Researcher: The target is a bacterial CheW-like domain-containing protein: MDNNALKDVFAKQQKQNVGEELHSDSEHIVQLIGFVVGTEEFAVPILNVKEIIKPIDFTRVPGTPNYVMGVFNLRGNVYPLINLRMKFGIPQTKQDKDTRYLVVNHNDEIAGFVIDKLTEAIRIDENQIDPIPDTFNEQENLLYGIAKQGDRLTTILRVDNLLKRNF

The starting design is a 78-residue minibinder: GREEIKIMIERLIDEVIRAFNYNGPPAADPLDDFANQFLEIFKLADAARPEELPGVRQMVLNVKREVDQYVAELEKAQ

Predicted structure:
């Protein structure tokens, strides 16, 4: 059902704390950055976030899926820019002052995600994350789980699957 | 320790995010730069050896001082 790659990332984070004092309490804690796309709240691990930038110009690349807006240049490096609204089937809207490119990194694969705004850092116990059931199309499982904190629901994304080449 | 530093960074990231979501100034706003500095320090804290953690903590406090000064200047201008 679920993909174990994200669990492996969290386990490696906890193993880096082996020489630390209180690692037994932190072995189930995940640390995320939250953001909004449309009316939905999402999050990715803090350690996958390379940078947060205001929108900059991008160049279209022919022959890519329509959710790939193009490529942008960040200090001499060129990265793909991904339209999360289109990726998740959320209606398009005009950008505003809160719009950001969330630049993420997984194993040196880097891309920018267009997000509507950042919300907060999230620290949560992994057992409070409900896994999202597997889909009929396993390679398109982009969602890790849903974090519930009171009335708030936050969908945690699988950054590794989002960064896989789809073009 | 490491977790105390991480929690402090997370709270400061929240403070910065709220500041530029509330009524962020136009372009050239340094708040994104502050958030990115805290994200980098978070990565350093995660990877730091125990003897390096006091230096990481000092890096957090240095950026926090700059945030506090910037916020204070915003309040005077408004």
């Amino acid at each position: 059902m679920d993909n174990n790659a994200l669990k492996d990332v969290f386990a490696k984070q906890q193993k880096q704390n082996v020489g630390e004092e209180l690692h037994s309490d932190s072995e189930h804690i995940v640390q995320l950055i939250g953001f909004v796309v449309g009316t939905e709240e999402f999050a990715v691990p803090i350690l996958n976030v390379k940078e947060i930038i205001k929108p900059i110009d991008f160049t279209r690349v022919p022959g890519t899926p329509n959710y790939v807006m193009g490529v942008f240049n960040l200090r001499g490096n060129v990265y793909p820019l991904i339209n999360l609204r289109m990726k998740f089937g959320i209606p398009q809207t005009k950008q505003d002052k809160d719009t950001r490119y969330l630049v993420v990194n997984h194993n040196d694969e880097i891309a920018g995600f267009v997000i509507d705004k950042l919300t907060e850092a999230i620290r949560i116990d992994e057992n409070q994350i409900d896994p999202i059931p597997d889909t009929f199309n396993e390679q398109e499982n982009l969602l890790y789980g849903i974090a519930k904190q009171g009335d708030r629901l936050t969908t945690i994304l699988r950054v590794d699957n989002l960064l896989k080449r789809n073009f | 320790g490491r977790e105390e530093i991480k929690i402090m960074i997370e709270r400061l990231i929240d403070e910065v995010i709220r500041a530029f979501n509330y009524n962020g100034p136009p372009a050239a706003d340094p708040l994104d730069d502050f958030a990115n500095q805290f994200l980098e320090i978070f990565k350093l804290a995660d990877a730091a050896r125990p003897e390096e953690l006091p230096g990481v903590r000092q890096m957090v406090l240095n950026v926090k001082r700059e945030v506090d000064q910037y916020v204070a200047e915003l309040e005077k201008a408004q």

Where do they meet?

Modeller: Binder helix 1 lies along the target strand running from L118 to R123. Helix 2 covers the target's hydrophobic I33, I46, L47 and I52 and reaches its charged K54 and R100. All structures and outcomes here are computed predictions, plausible but unconfirmed by measurement.

Researcher: The starting design is our baseline until a variant outranks it. The first trial is E10D/I17T. Binder E10 touches target A121 and forms a salt bridge with R123, while I17 rests against L118, T119 and E120. Is predicted binding better afterwards, or not?

Modeller: Not. It's far worse, and the binder cannot be placed reliably. Shortening the acid and making position 17 smaller and more polar could each contribute.

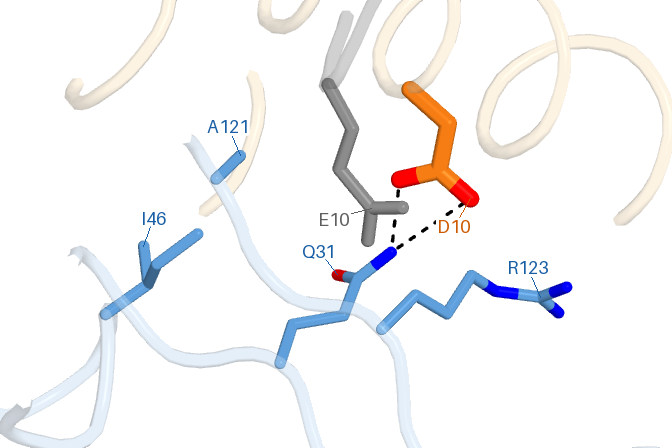
E10D near target Q31, I46, A121 and R123, with the old side chain gray, the new one orange and target residues blue. Only one of the repeated predictions is pictured each time, with dashes for its possible hydrogen bonds; only those that persist from model to model count as bonds in the text.

Researcher: In I13V/D46F, binder I13 only grazes target I33 and A121, and D46 sits against L47. Tell me plainly whether the pair is expected to help or harm binding.

Modeller: It harms predicted binding greatly. No dependable bound arrangement emerges, so the contacts cannot tell us which mutation is responsible.

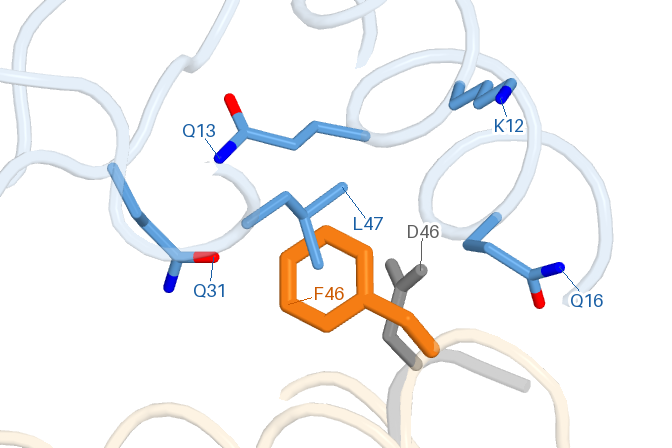
D46F with target Q13, Q16, Q31 and L47.

Researcher: Binder D14 hydrogen-bonds to the backbone of target A121 and lies against E120, another acid. Does D14T weaken modelled binding?

Modeller: No, it is predicted to strengthen it, and D14T joins the baseline. Threonine keeps the hydrogen bond, binder R18 gains a salt bridge with target E120, and binder I13 settles against A121. The likely benefit is removing charge repulsion while preserving a polar partner for the strand.

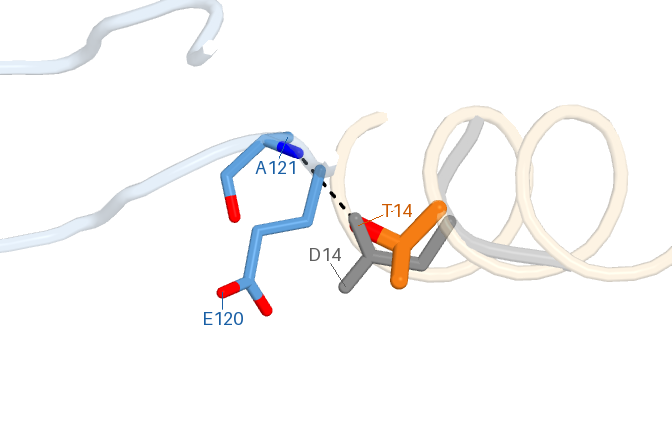
D14T beside target E120 and A121.

Researcher: On helix 2, P26 brushes target K54, and L39 nestles among I33, V49 and I52. Is P26E/L39V predicted to bind worse than the baseline?

Modeller: No, it is about equivalent, and the baseline stays. E26 finds no lasting partner, and V39 keeps only V49. A smaller hydrophobic residue seems tolerable at 39, at least in this pairing.

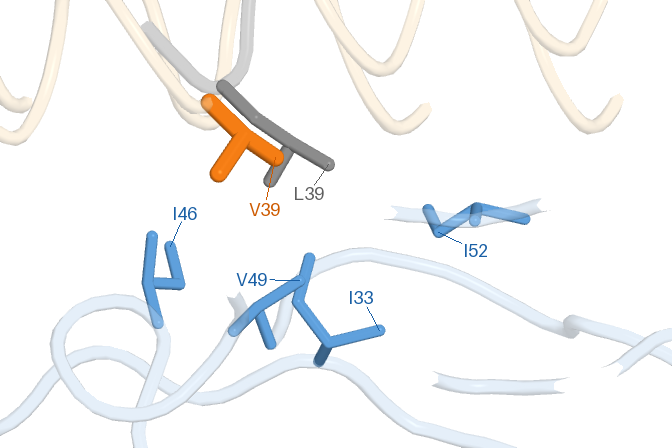
L39V among target I33, I46, V49 and I52.

Researcher: Binder T14 touches target E120 and bonds to the A121 backbone. Say we engineer in T14F. Gain, loss, or no real change in computed binding?

Modeller: Loss. The ring reaches target I33 and L118 through A121, but the hydrogen bond disappears, and binder R18 trades its E120 salt bridge for a bond to the T119 backbone. Broader contact apparently fails to repay the lost polar interactions.

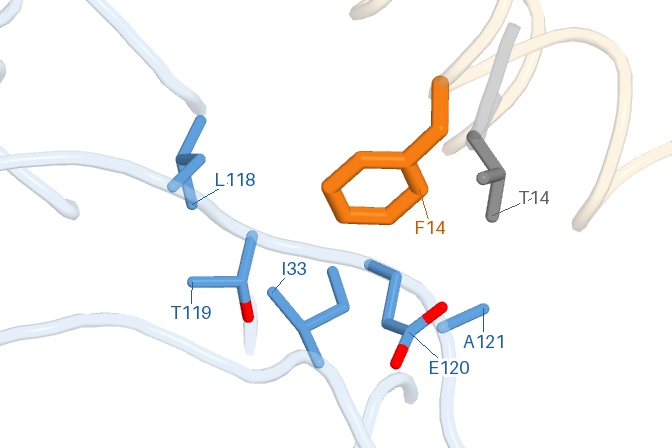
T14F with target I33 and L118 through A121.

Researcher: P25, in the binder's loop, leans on target K97. Compared with the baseline, does P25E improve predicted binding?

Modeller: No, it is on a par, so proline stays. The glutamate makes no persistent target contact. An acid near a lysine need not form a salt bridge, perhaps because both can remain surrounded by water.

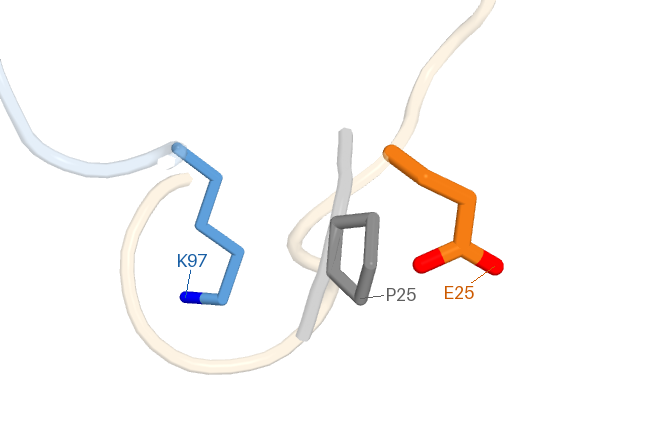
P25E near target K97.

Researcher: Now take E10D alone, changing the binder glutamate that meets target A121 and pairs with R123. Is modelled binding better, or not?

Modeller: Not. It's worse. D10 still touches A121 but loses R123. Aspartate has the same charge and is one carbon shorter, so reach is the probable problem.

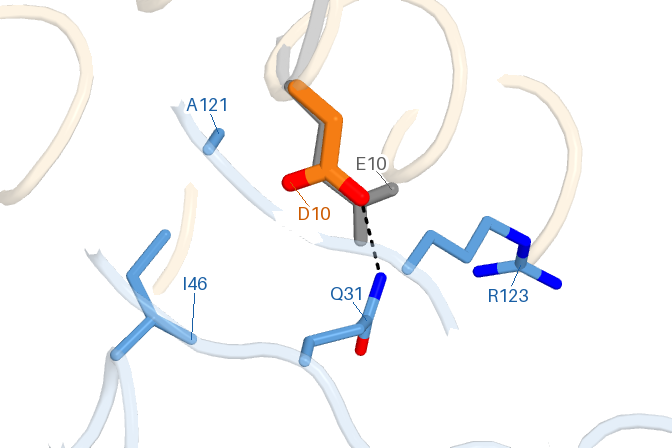
E10D with target Q31, I46, A121 and R123.

Researcher: T14V replaces the binder threonine that contacts target E120 and the A121 backbone. Plainly, does it help or harm in the prediction?

Modeller: It harms, by a wide margin. Valine touches E120 and A121 without the hydrogen bond, while binder I13 loses target A121 and L39 loses V49. Valine is nearly threonine's shape, with a methyl replacing the hydroxyl, which points to that hydroxyl as the important feature.

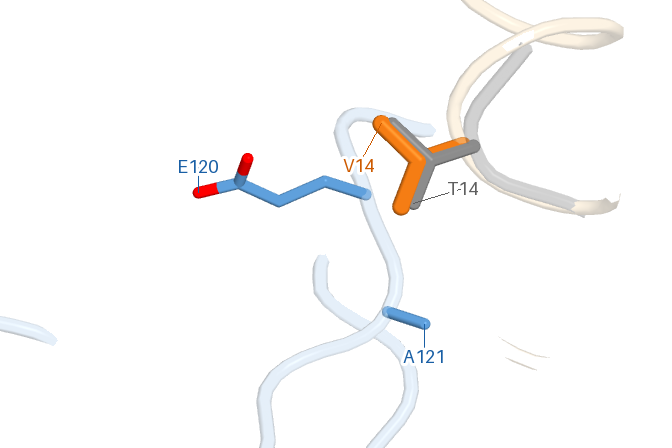
T14V by target E120 and A121, with the old binder superimposed on the new pose.

Researcher: Binder L39 contacts target I33, V49 and I52. Does L39I weaken predicted binding?

Modeller: No, it looks unaffected, and leucine stays. Isoleucine keeps V49 and I52 and exchanges I33 for I46, suggesting that this patch accepts different aliphatic shapes. Binder E10 also swaps its R123 salt bridge for a hydrogen bond to target Q31.

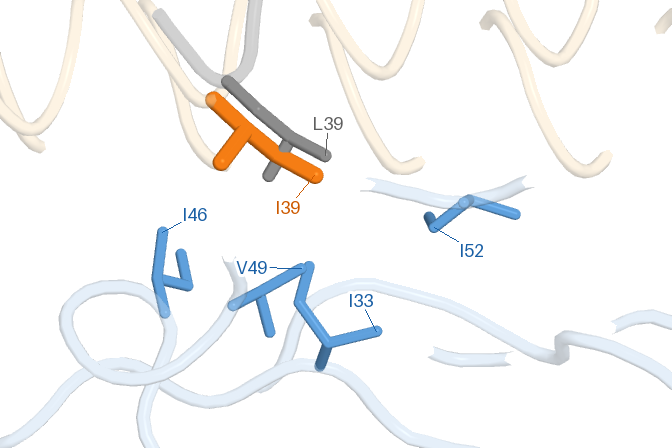
L39I amid target I33, I46, V49 and I52.

Researcher: Binder K43 donates a hydrogen bond to the backbone of target V49. Is K43E expected to bind worse than the baseline?

Modeller: No, it comes out level and is not carried forward. E43 merely skims target L47. Elsewhere, binder F20 gains contact with target L118, and binder E3 approaches the like-charged E20. The lysine's bond appears dispensable, or its loss is offset.

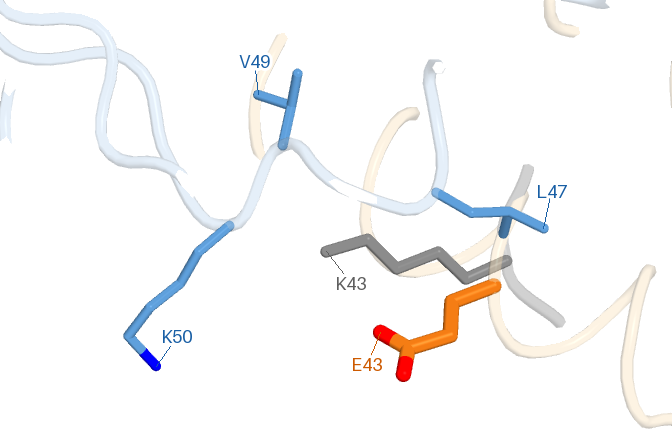
K43E near target L47, V49 and K50.

Researcher: Binder T14 bonds to the target backbone at A121, and N36 does so at I52 while also touching E51. Suppose we make T14F/N36L. Gain, loss, or no real change?

Modeller: A large predicted loss, with no trustworthy placement of the binder. Neither new side chain can form those hydrogen bonds. T14F alone costs less, so N36L probably adds to the damage.

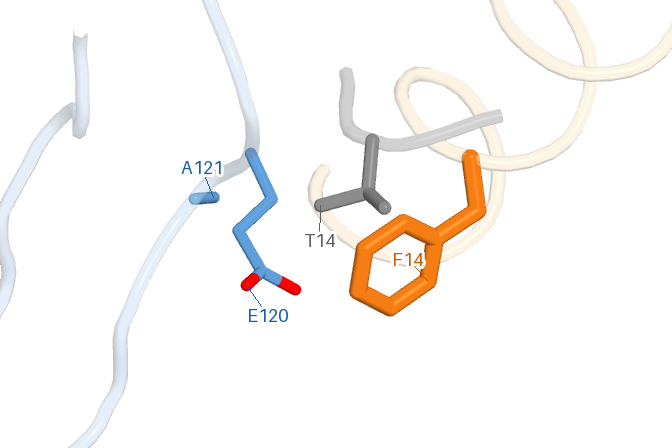
T14F by target E120 and A121, with the variant superimposed on the earlier design's pose.

Researcher: N36Y changes only that helix 2 asparagine, which meets target E51 and I52. Does it improve computed binding over the baseline?

Modeller: No, it declines steeply. Tyrosine retains E51 but loses I52 and its backbone bond, and binder L39 loses target I33. The ring is probably too bulky to place a polar group where asparagine does.

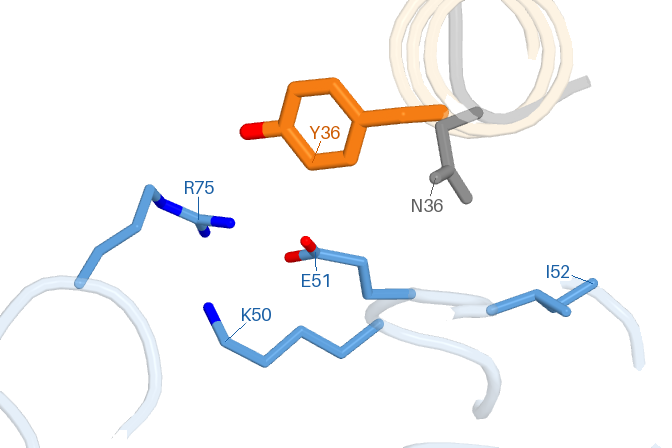
N36Y with target K50, E51, I52 and R75.

Researcher: In the baseline, binder I13 rests against target I33 and A121. Is predicted binding better after I13T, or not?

Modeller: Not. It's much worse. T13 holds only A121, and binder L39 loses target I33 and V49. A smaller, more polar residue seems to loosen a hydrophobic cluster shared by both helices.

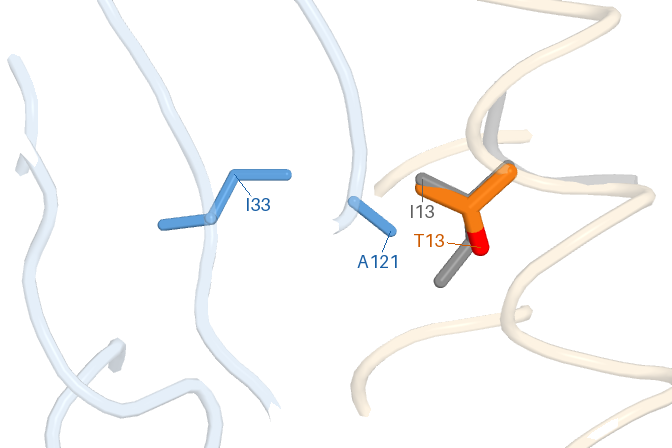
I13T beside target I33 and A121.

Researcher: E10F replaces the binder acid that touches target A121 and pairs with R123. Tell me whether it helps or harms.

Modeller: It harms modelled binding severely. Phenylalanine lies against A121, I122 and R123 but cannot form a salt bridge. Together with E10D, this suggests that the position needs both length and a charged or polar tip.

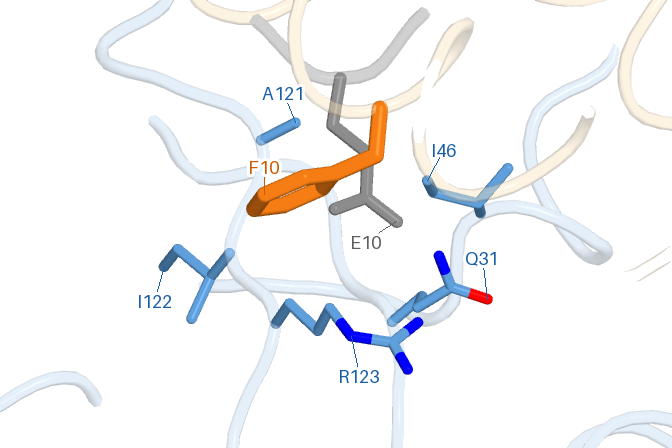
E10F with target A121, I122 and R123.

Researcher: Binder F20 currently lies against target K54 and R100, while F38 has no stable target contact. Does F20G/F38L weaken binding?

Modeller: No, it is predicted to strengthen it, and both mutations enter the baseline. G20 lightly brushes target K97 and D98, and L38 stays out of the interface. Removing a bulky ring beside charged residues might help, as might altered packing within the binder, but neither mutation is isolated.

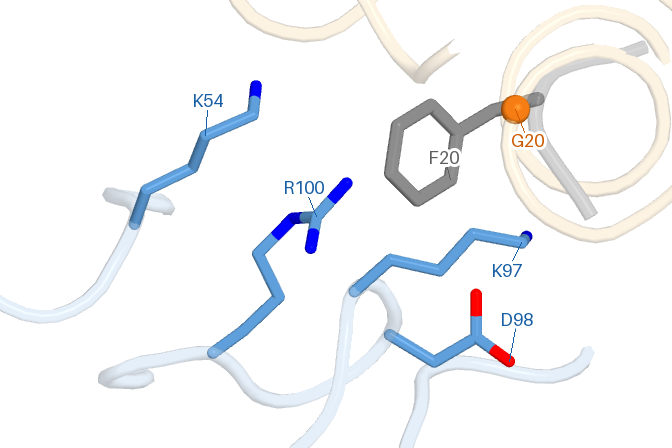
F20G near target K54, K97, D98 and R100.

Researcher: N23, at the end of binder helix 1, has no regular partner on the target. Is N23F worse than the baseline in predicted binding?

Modeller: No, it is better, and it becomes the baseline. F23 has no regular partner either. Binder N21 gains contact with target K117, and D32 loses its salt bridge to K54. The effect may be indirect, since these contacts do not clearly explain it.

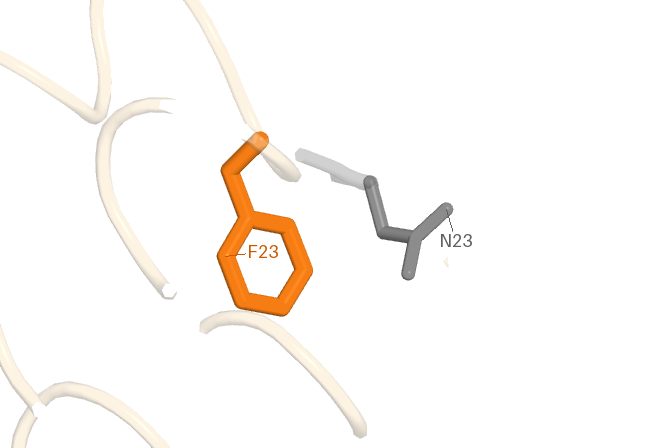
N23F, with no target residue near enough to be drawn.

Researcher: Binder L39 sits among target I33, V49 and I52. Binder D46 touches L47 and bonds through its own backbone to Q16. Say we introduce L39D/D46K. Gain, loss, or no real change?

Modeller: A heavy predicted loss, leaving the bound arrangement uncertain. Burying an acid in a hydrophobic patch is a plausible cause, though the charge reversal at 46 may contribute.

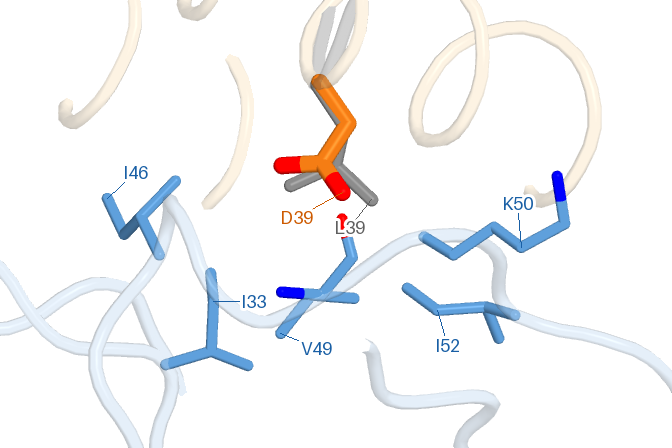
L39D among target I33, I46, V49 and I52, with the variant superimposed on the earlier design's pose.

Researcher: Binder N36 still contacts target E51 and bonds to the I52 backbone. Does N36R improve expected binding over the baseline?

Modeller: No, it declines sharply. Arginine keeps only E51. It can donate hydrogen bonds, as tyrosine can, so the likely requirement is asparagine's short reach and geometry.

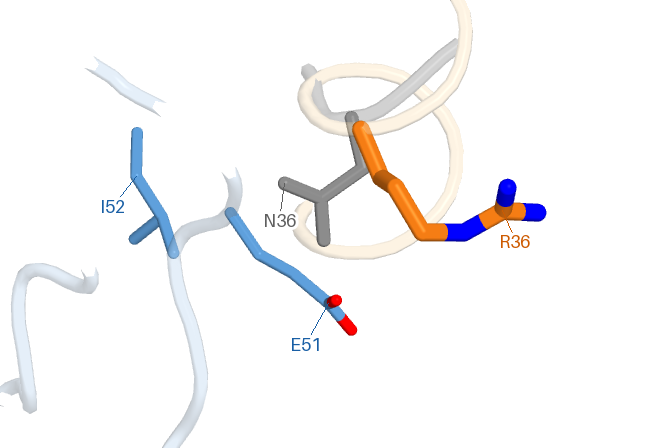
N36R beside target E51 and I52.

Researcher: Which design ranks highest overall?

Modeller: The one carrying D14T/F20G/N23F/F38L, which has a confidently modelled interface and predicted binding far better than the start: GREEIKIMIERLITEVIRAGNYFGPPAADPLDDFANQLLEIFKLADAARPEELPGVRQMVLNVKREVDQYVAELEKAQ

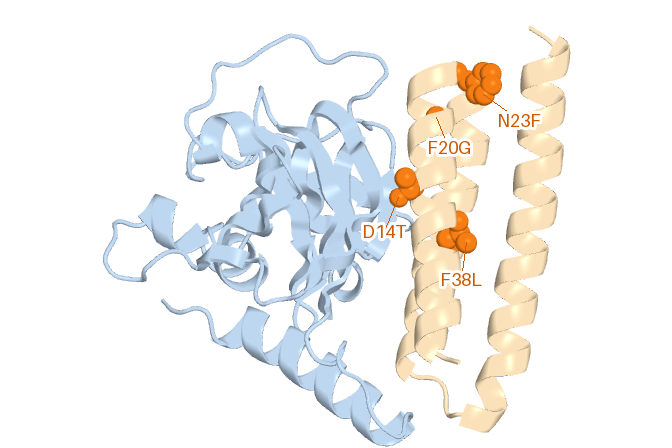
The final complex, with the target pale blue, the binder pale orange and side chains that differ from the start as orange spheres.

Researcher: What does this target want from a binder?

Modeller: The predictions favor compact polar side chains that hydrogen-bond to its strand backbones: threonine at binder position 14 for target A121, and asparagine at 36 for I52. They also favor glutamate at 10, long enough to reach target R123, and isoleucine at 13 with an aliphatic residue at 39 over the patch around target I33. Binder I17 and F42 add hydrophobic contact and R18 pairs with target E120, though no trial isolates them. G20 with L38, and F23, are favored for less clear reasons, while 25 and 43 tolerate glutamate.

The predictions argue against an acid at 14 beside target E120, hydrophobic replacements for that threonine, bulky residues at 36, a shorter acid or an aromatic ring at 10, threonine at 13 and, probably, a charge at 39.